The surface covered by this nanobody lay on a bacterial 2-alkenal reductase, possibly a single domain of it. It ran from a short strand into a loop bearing proline, leucine and tyrosine, with a helix on one side and a glutamine-bearing loop on the other. All structures and binding outcomes described here were computed, and none was measured.

Target sequence: MMPGVSIEDILRSAEDAVFLLRSGNGMGTGFVVSSDGHILTCRHVIHSETLEVVSSYGKIWQSPVLAQDPLYDLAMLKIDQLHAPCLTFADPMSIQTGQRVYALGHPLGLDFTVSQGIISNRNRLIQGASFIQTDVALNPGNSGGPILNEKGEVIGMANSMISIEHAQGLGFAIALRYIFAFASQLRIKLQRAREFTVAE

Starting nanobody: QVQLQESGGGLVQAGGSLRLSCAASAALSRFKAYGWYRQAPGKERAAAAAAEGSSTFIAADSVKGRFTISRDNAKNTVYLQMNSLKPEDTAVYYCAALSRSPGREIYWGQGTQVTVSS

Co-folded model of the target and the binder:
Amino acid sequence: MMPGVSIEDILRSAEDAVFLLRSGNGMGTGFVVSSDGHILTCRHVIHSETLEVVSSYGKIWQSPVLAQDPLYDLAMLKIDQLHAPCLTFADPMSIQTGQRVYALGHPLGLDFTVSQGIISNRNRLIQGASFIQTDVALNPGNSGGPILNEKGEVIGMANSMISIEHAQGLGFAIALRYIFAFASQLRIKLQRAREFTVAE
Amino acid sequence: QVQLQESGGGLVQAGGSLRLSCAASAALSRFKAYGWYRQAPGKERAAAAAAEGSSTFIAADSVKGRFTISRDNAKNTVYLQMNSLKPEDTAVYYCAALSRSPGREIYWGQGTQVTVSS
């Protein structure tokens, strides 16, 4: 936690980077991951060739889909001249079970919403992929939204389609390594906190 | 349970072509999605091309227009056609498939080496 900056201020600042996405009869959340207007979301949010992208202050864009990975449920959009802040990604080595986290998004198509909880398991293997498990309340519209730590850094992306039968209090976010690989192959420069270098 | 077996890799000169094959031990209709991932030296494994239903996706800007994913349902085989190959395409290529619910597991092949010489 930076001195003099409350979590409320951090979350308020993050709101401008978090967007409601509408795609046919589908909806979800996306967030800005680069200074030149890339927006990350879940592939399953996409139900048409273009998406309606809605800011927290009501501005609307139409965006084609730049890239998709249906196996890890990732998709990337690009909006030229978006002029929105981008979120910073946490160092994956700093992610620990028990840390306080916040889900930001547009659950059920509602106005911007924040929910909180903790990291319940930092490396849950589901469907051949590593997920952050959390007890944050996640609803259908949260998919594609960021999960933030107390510094406002992204520790994963919410995926509300993942469920375990007969389970309660189980939310899941795709782990950063998959996001990093996806962005790297698209040559998208992500903002990362205190990079401890992994040589190219 | 499900096994994926790649073939068709090898050494090729820049500008050449290769076709990779991935034979599945189960009908392709049992998968929600399938694709080809590659891992170059010193880099993370990342998607090159994928398909879900009848839709195909290029997941790497550097391969757009050069790589095409396809399938033969009768042979339970997925293909990656790679044209105009460049040295930067040198990588181990993995076939992957995502099962349908429940379970929704990703199955991986063993990988096949593609080396593009200049």

Numbering is sequential along each chain, with no antibody scheme applied. At the start, the target's P70 and L71 sat among binder residues from all three CDR loops, while the binder's framework Y37 hydrogen-bonded to target D69. Binder E52 and E88 formed salt bridges with target R43 and R187, respectively. Every variant was built on the working design, the best so far, and compared with it. Mutations were always in the binder.

The first variant combined A33P in CDR1 with R104H in CDR3 and underperformed badly in silico. A33 had rested against target P70 and L71, and R104 against target Q127. The variant could not be placed reliably. Proline may have strained CDR1, but neither mutation was tested alone.

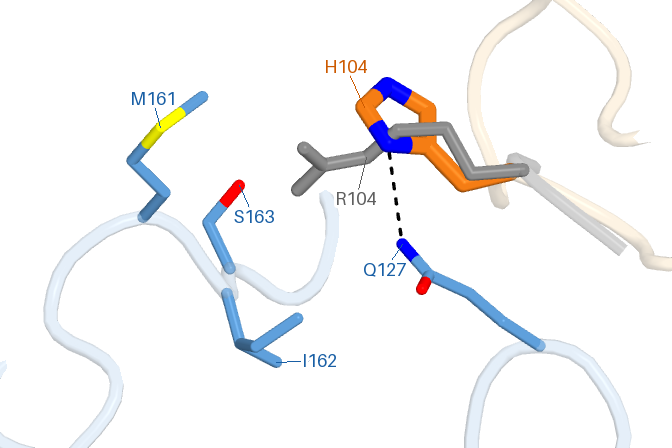
R104H near target Q127, M161 and I162, with the old side chain gray, the new one orange and target residues blue. Here and below, any dashes link polar atoms that lie close in one sampled model; some don't hold up in repeat predictions, and the text doesn't count them.

F57L and I58M, neighbours in CDR2, outperformed the start in silico. L57 kept the phenylalanine's contacts with target Q68 and P70 and added a backbone-to-backbone hydrogen bond with Q68. Where I58 had found no lasting partner, M58 reached target A67, F182 and L186. Plausibly the smaller leucine let the backbones approach, while the long, flexible methionine found a hydrophobic patch. The pair entered the working design.

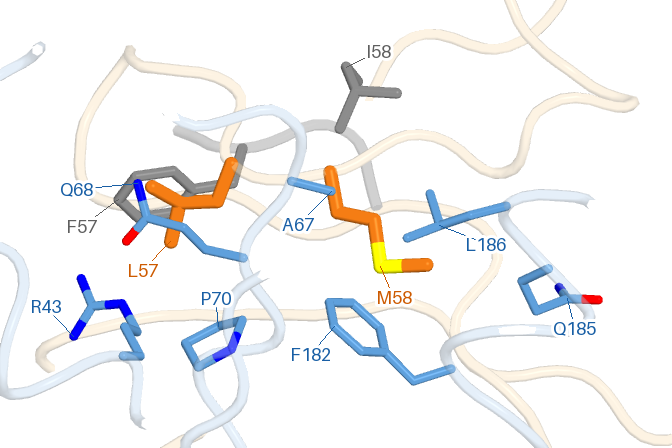
F57L and I58M beside target Q68, P70, F182 and L186.

Next came G35S in CDR1, A50E in CDR2, and G103R and R104L in CDR3, which underperformed by a wide margin in silico. No trustworthy complex emerged. A50E put a charge where alanine had met the nonpolar target P70. G103 had hydrogen-bonded through its backbone to target Q127, and R104 to the backbone of target L71, a bond that a leucine side chain cannot make. Any of these changes could have contributed.

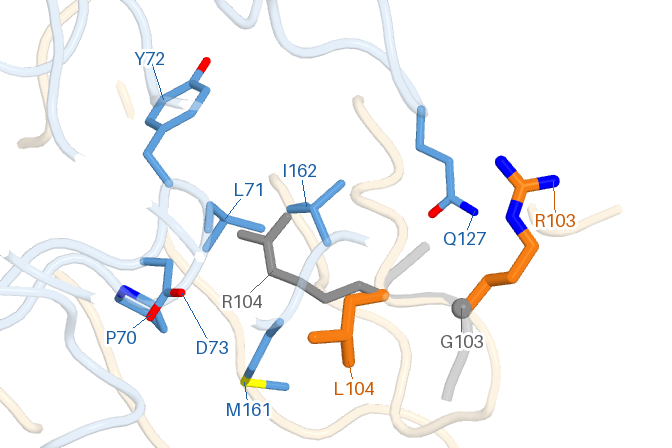
R104L and G103R, laid onto the earlier pose, near target L71 and Q127.

With L57Y and M58I, the design underperformed heavily in silico. Y57 gained a hydrogen bond to target R43 but lost the backbone bond to target Q68, and I58 gave up the hydrophobic patch. Binder D61 also lost its backbone bond to target Q185. The new polar contact apparently could not repay these losses.

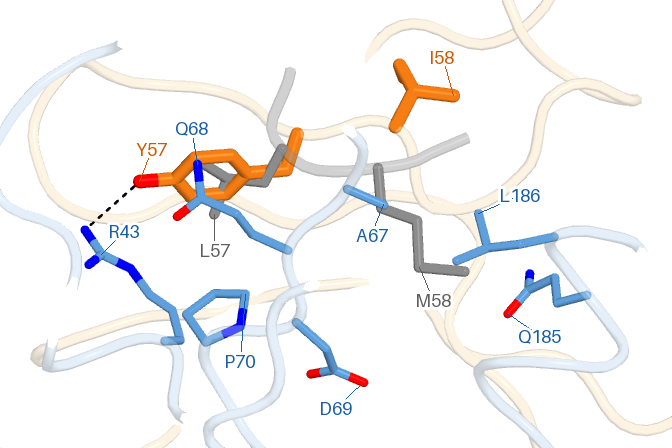
L57Y and M58I beside target R43, Q68, P70 and L186.

L57F with R104Y also underperformed severely in silico. The binder shifted, F57 lacked the backbone bond to target Q68, and M58, though unchanged, slipped off target F182 and L186. Y104 met target I162 in place of arginine's bond to the L71 backbone. Both aromatic replacements of L57 had thus lost the same Q68 bond, suggesting that a ring interfered with it.

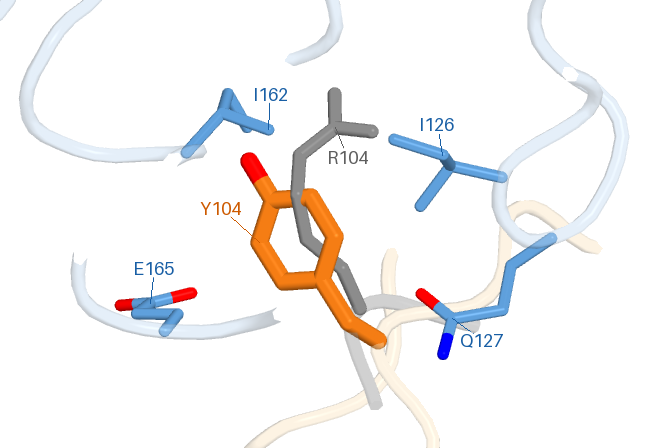
R104Y near target Q127 and I162, with the old binder laid onto the new pose.

A variant carrying Y34F in CDR1, S55K in CDR2, and A96P and P102L in CDR3 outperformed the working design in silico. L102 reached target Q127 and I162, where proline had made no stable contact. P96 retained alanine's contact with target L71, K55 only grazed target E49 and Q68, and position 34 stayed off the interface. Binder L98 closed onto target P70 and L71, binder W108 met L71, and binder K32 moved away from the like-charged target R43. These changes may have outweighed the loss of R104's bond to the L71 backbone. All four mutations were kept, with their individual shares unknown.

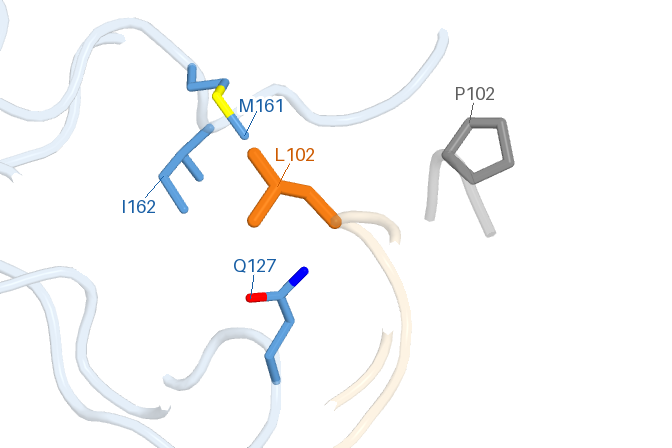
P102L beside target Q127, M161 and I162, with the old binder laid onto the new pose.

L57F and M58I, restoring the starting residues, underperformed sharply in silico. The pose moved, F57 lost both target P70 and the Q68 backbone bond, and I58 merely brushed target A67, whereas methionine had engaged F182, Q185 and L186. Binder Y37 and W108 lost contacts with target L71 too. The leucine and methionine pair therefore seemed to help seat the whole binder.

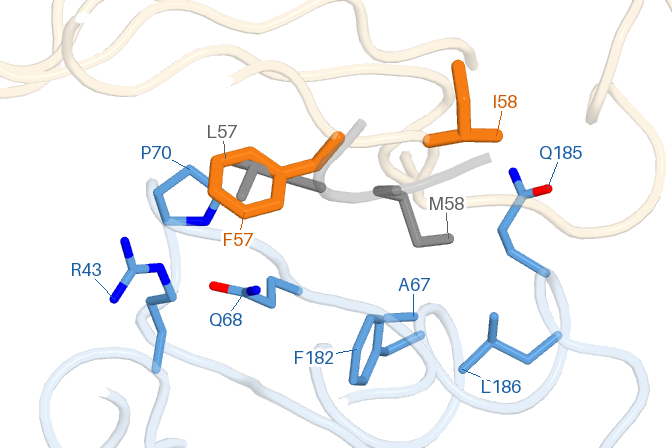
L57F and M58I beside target A67, Q68, P70 and F182.

For L57M with L102F, the result in silico was marked underperformance. M57 preserved leucine's contacts, including the backbone bond, but F102 let go of target Q127 and I162. Binder L98 left target P70 and L71, although binder G103 and R104 regained hydrogen bonds. The lost CDR3 packing offered a likelier explanation than position 57, without proving it.

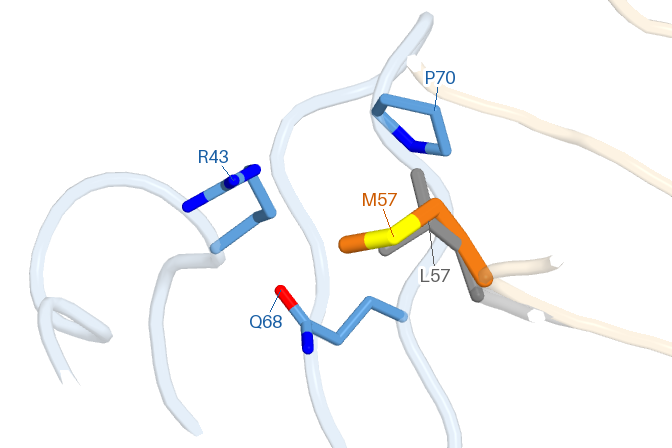
L57M beside target R43, Q68 and P70.

S54D in CDR2 and R104Y in CDR3 together outperformed the working design in silico. Position 54 had no lasting target contact before or after, and tyrosine only skimmed target Q127, as arginine now did. Binder E105 newly settled against Q127, but the contacts explained little of the gain. Both mutations were carried forward. R104Y had earlier appeared in a losing variant, a reminder that a mutation's companions and background matter.

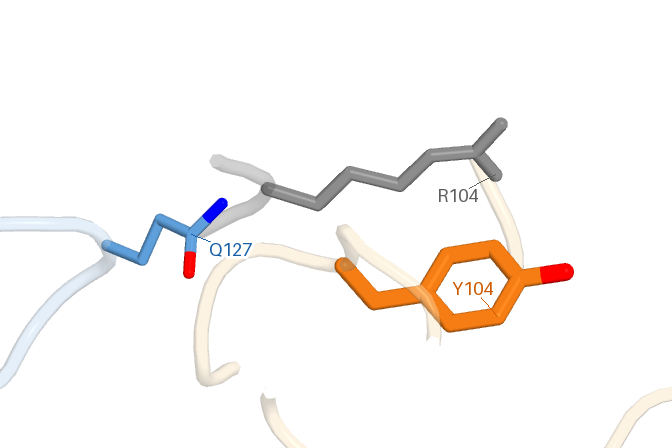
R104Y beside target Q127.

L57P, together with L98I, R100S and Y104H in CDR3, underperformed greatly in silico. The binder's placement became uncertain. Proline has no backbone NH and may have disrupted the pairing with target Q68, while branching at I98 could have disturbed leucine's contact with target P70. R100 and Y104 had made only glancing contacts.

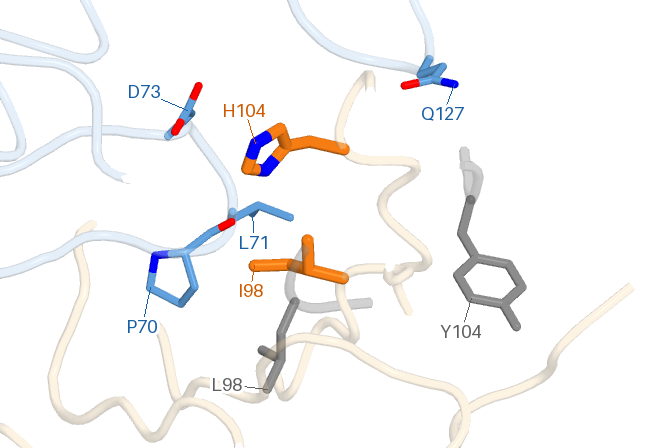
Y104H and L98I, laid onto the earlier pose, near target P70, L71 and Q127.

P96D and S99D, both in CDR3, gave a variant that underperformed drastically in silico. P96 had lain against target L71 and S99 had just reached target P70, but the variant yielded no dependable pose. Carboxylates are costly to bury, so they probably suited this nonpolar surface poorly.

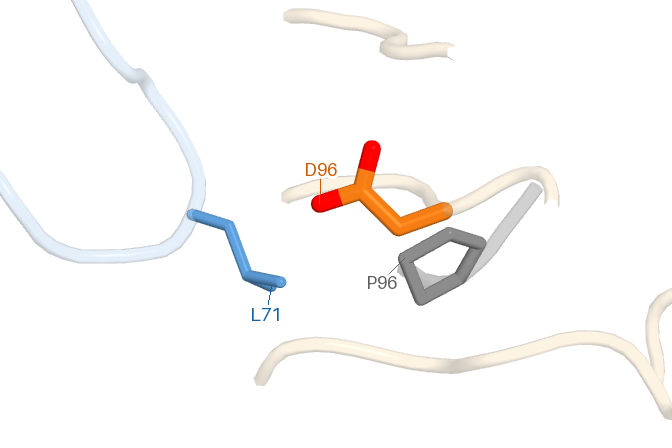
P96D, laid onto the earlier pose, beside target L71.

Pairing A59L in CDR2 with E105F in CDR3 led to steep underperformance in silico. Position 59 still only grazed target L186. F105 kept the contact with target Q127 and added a hydrogen bond through its backbone. However, binder Y37, I106 and W108 lost packing with target D69, G128 and L71, respectively. The ring may have gained locally at the expense of the wider fit.

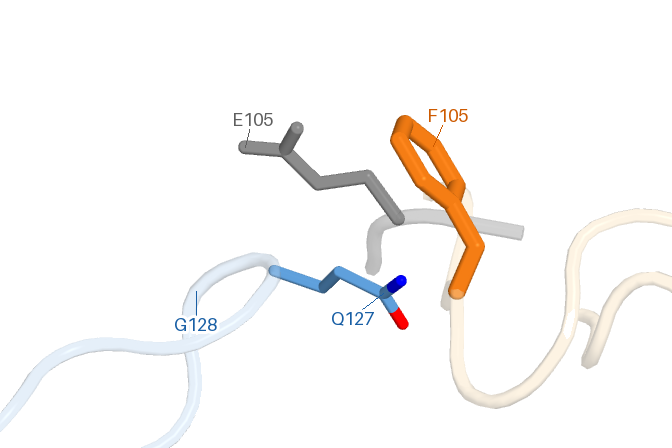
E105F beside target Q127 and G128.

The variant with M58Y and Y104V underperformed substantially in silico. Y58 retained target F182, Q185 and L186, added Q68, and hydrogen-bonded to the F182 backbone. V104 skimmed target Q127 as tyrosine had, and binder I106 lost target G128. The contacts did not account for so large a drop.

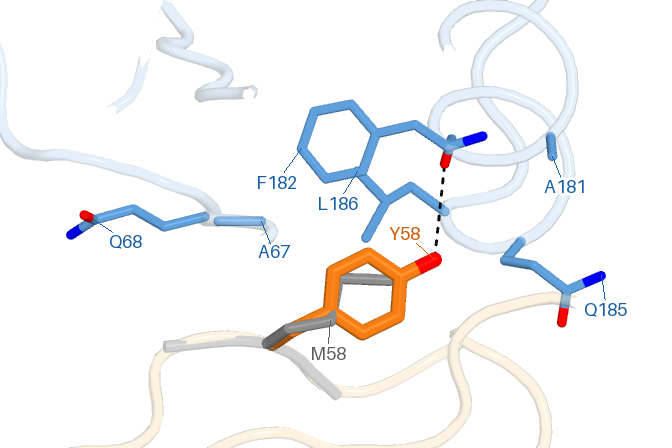
M58Y among target Q68, F182, Q185 and L186.

M58V with L98W underperformed considerably in silico. No convincing binding arrangement was found. Valine, branched like isoleucine and shorter still, may have failed to reach target F182 and L186, while tryptophan may have been too bulky for leucine's place against target P70.

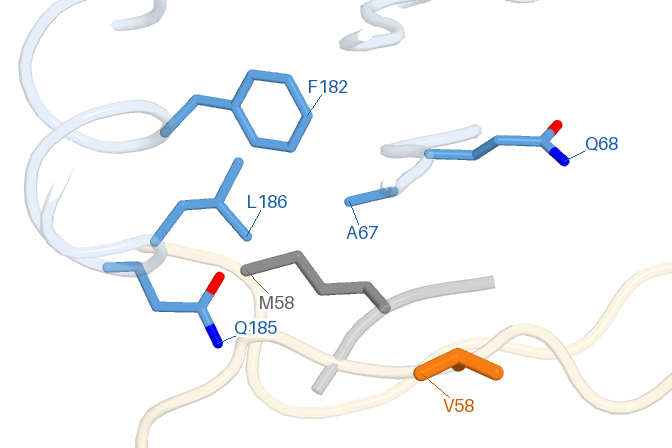
M58V, drawn with target A67, F182, Q185 and L186.

Four CDR3 mutations, P96Y, L98Y, Y104G and I106N, underperformed by a large amount in silico. The binder moved, so that Y96 and Y98 met target M27 and P140 instead of L71 and P70, and G104 had no steady partner. N106 only brushed P140, losing isoleucine's contacts with target L71 and G128 and its backbone bond to Q127. Larger or more polar residues apparently could not preserve the original fit.

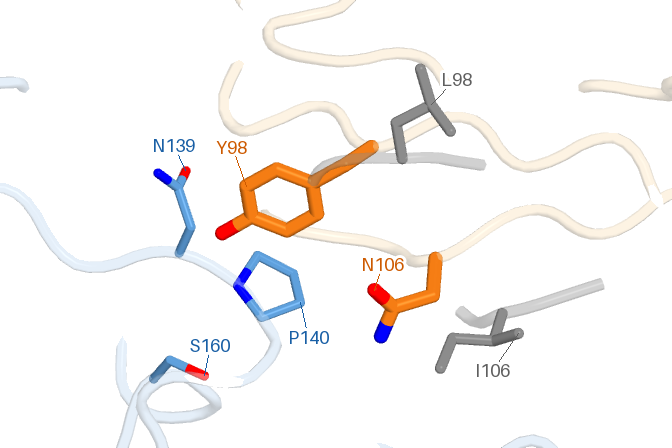
I106N and L98Y near target N139, P140 and S160, with the old binder laid onto the new pose.

L98Q, S99H, G103V and E105M, also all in CDR3, underperformed in silico, though less severely. Q98 contacted target L71 instead of P70, H99 lost serine's light touch on P70, and V103 grazed target M161 instead of Q127. M105 stayed against Q127 and added a hydrogen bond through its backbone, while binder I106 lost target G128. Reduced cover of P70 may have contributed.

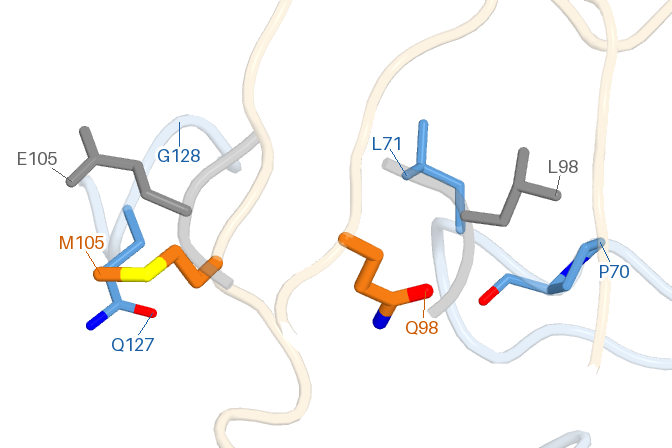
E105M and L98Q beside target P70, L71, Q127 and G128.

R100Y and E105Y in CDR3 underperformed strongly in silico. Y100 lost arginine's faint contacts with target L71, Q127 and A129, while Y105 stayed against Q127. Binder Y37, I106 and W108 lost the same packing as in the E105F variant, suggesting that a ring at 105 unsettled the interface.

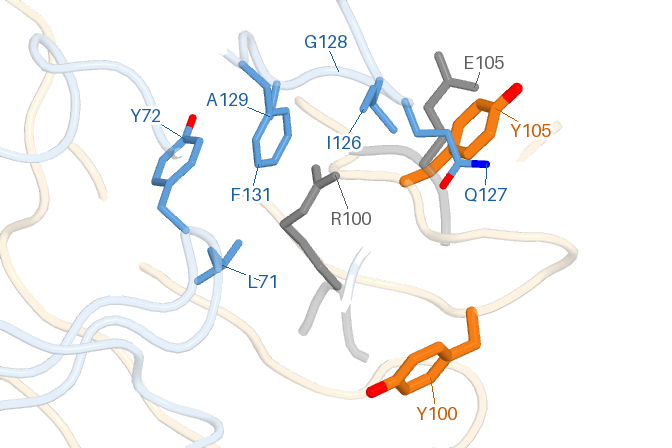
E105Y and R100Y near target L71, Q127, G128 and A129.

The best design overall carried Y34F, S54D, S55K, F57L, I58M, A96P, P102L and R104Y. It far outperformed the start in silico, with a confidently predicted interface.

Final nanobody: QVQLQESGGGLVQAGGSLRLSCAASAALSRFKAFGWYRQAPGKERAAAAAAEGDKTLMAADSVKGRFTISRDNAKNTVYLQMNSLKPEDTAVYYCPALSRSLGYEIYWGQGTQVTVSS

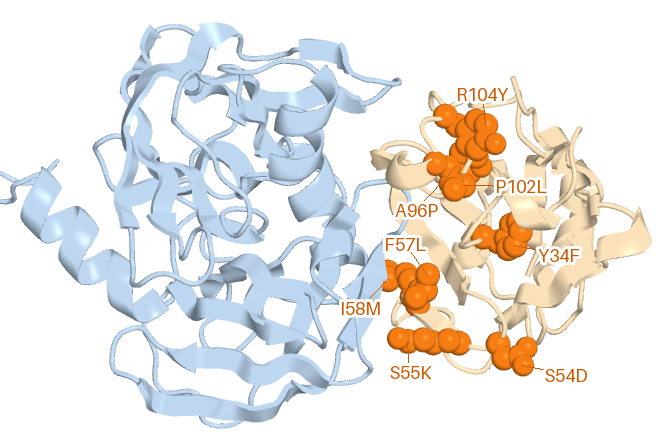
The final complex, with the target pale blue, the binder pale orange and side chains that differ from the start as orange spheres.

For this target, the predictions favored nonpolar cover of P70 and L71, supplied by binder A33, A50, P96, L98, I106 and W108, with binder Y37 hydrogen-bonding to target D69 and the L71 backbone. They favored leucine at binder position 57, allowing backbone pairing with target Q68, and flexible methionine at 58 against target F182, Q185 and L186. Binder I106 and D61 added backbone bonds to target Q127 and Q185, and binder E105 rested against Q127. Around the rim, acidic binder residues E44, E52 and D61 paired with target R177, R43 and R187, respectively.

The predictions disfavored variants with acidic or bulkier residues facing target P70 and L71, rings at binder positions 57 or 105, or short branched side chains at 58. Because mutations always came in groups, these preferences remained inferences. The most favored designs held the hydrophobic contacts and backbone bonds together, and an extra hydrogen bond alone was no sign of better predicted binding.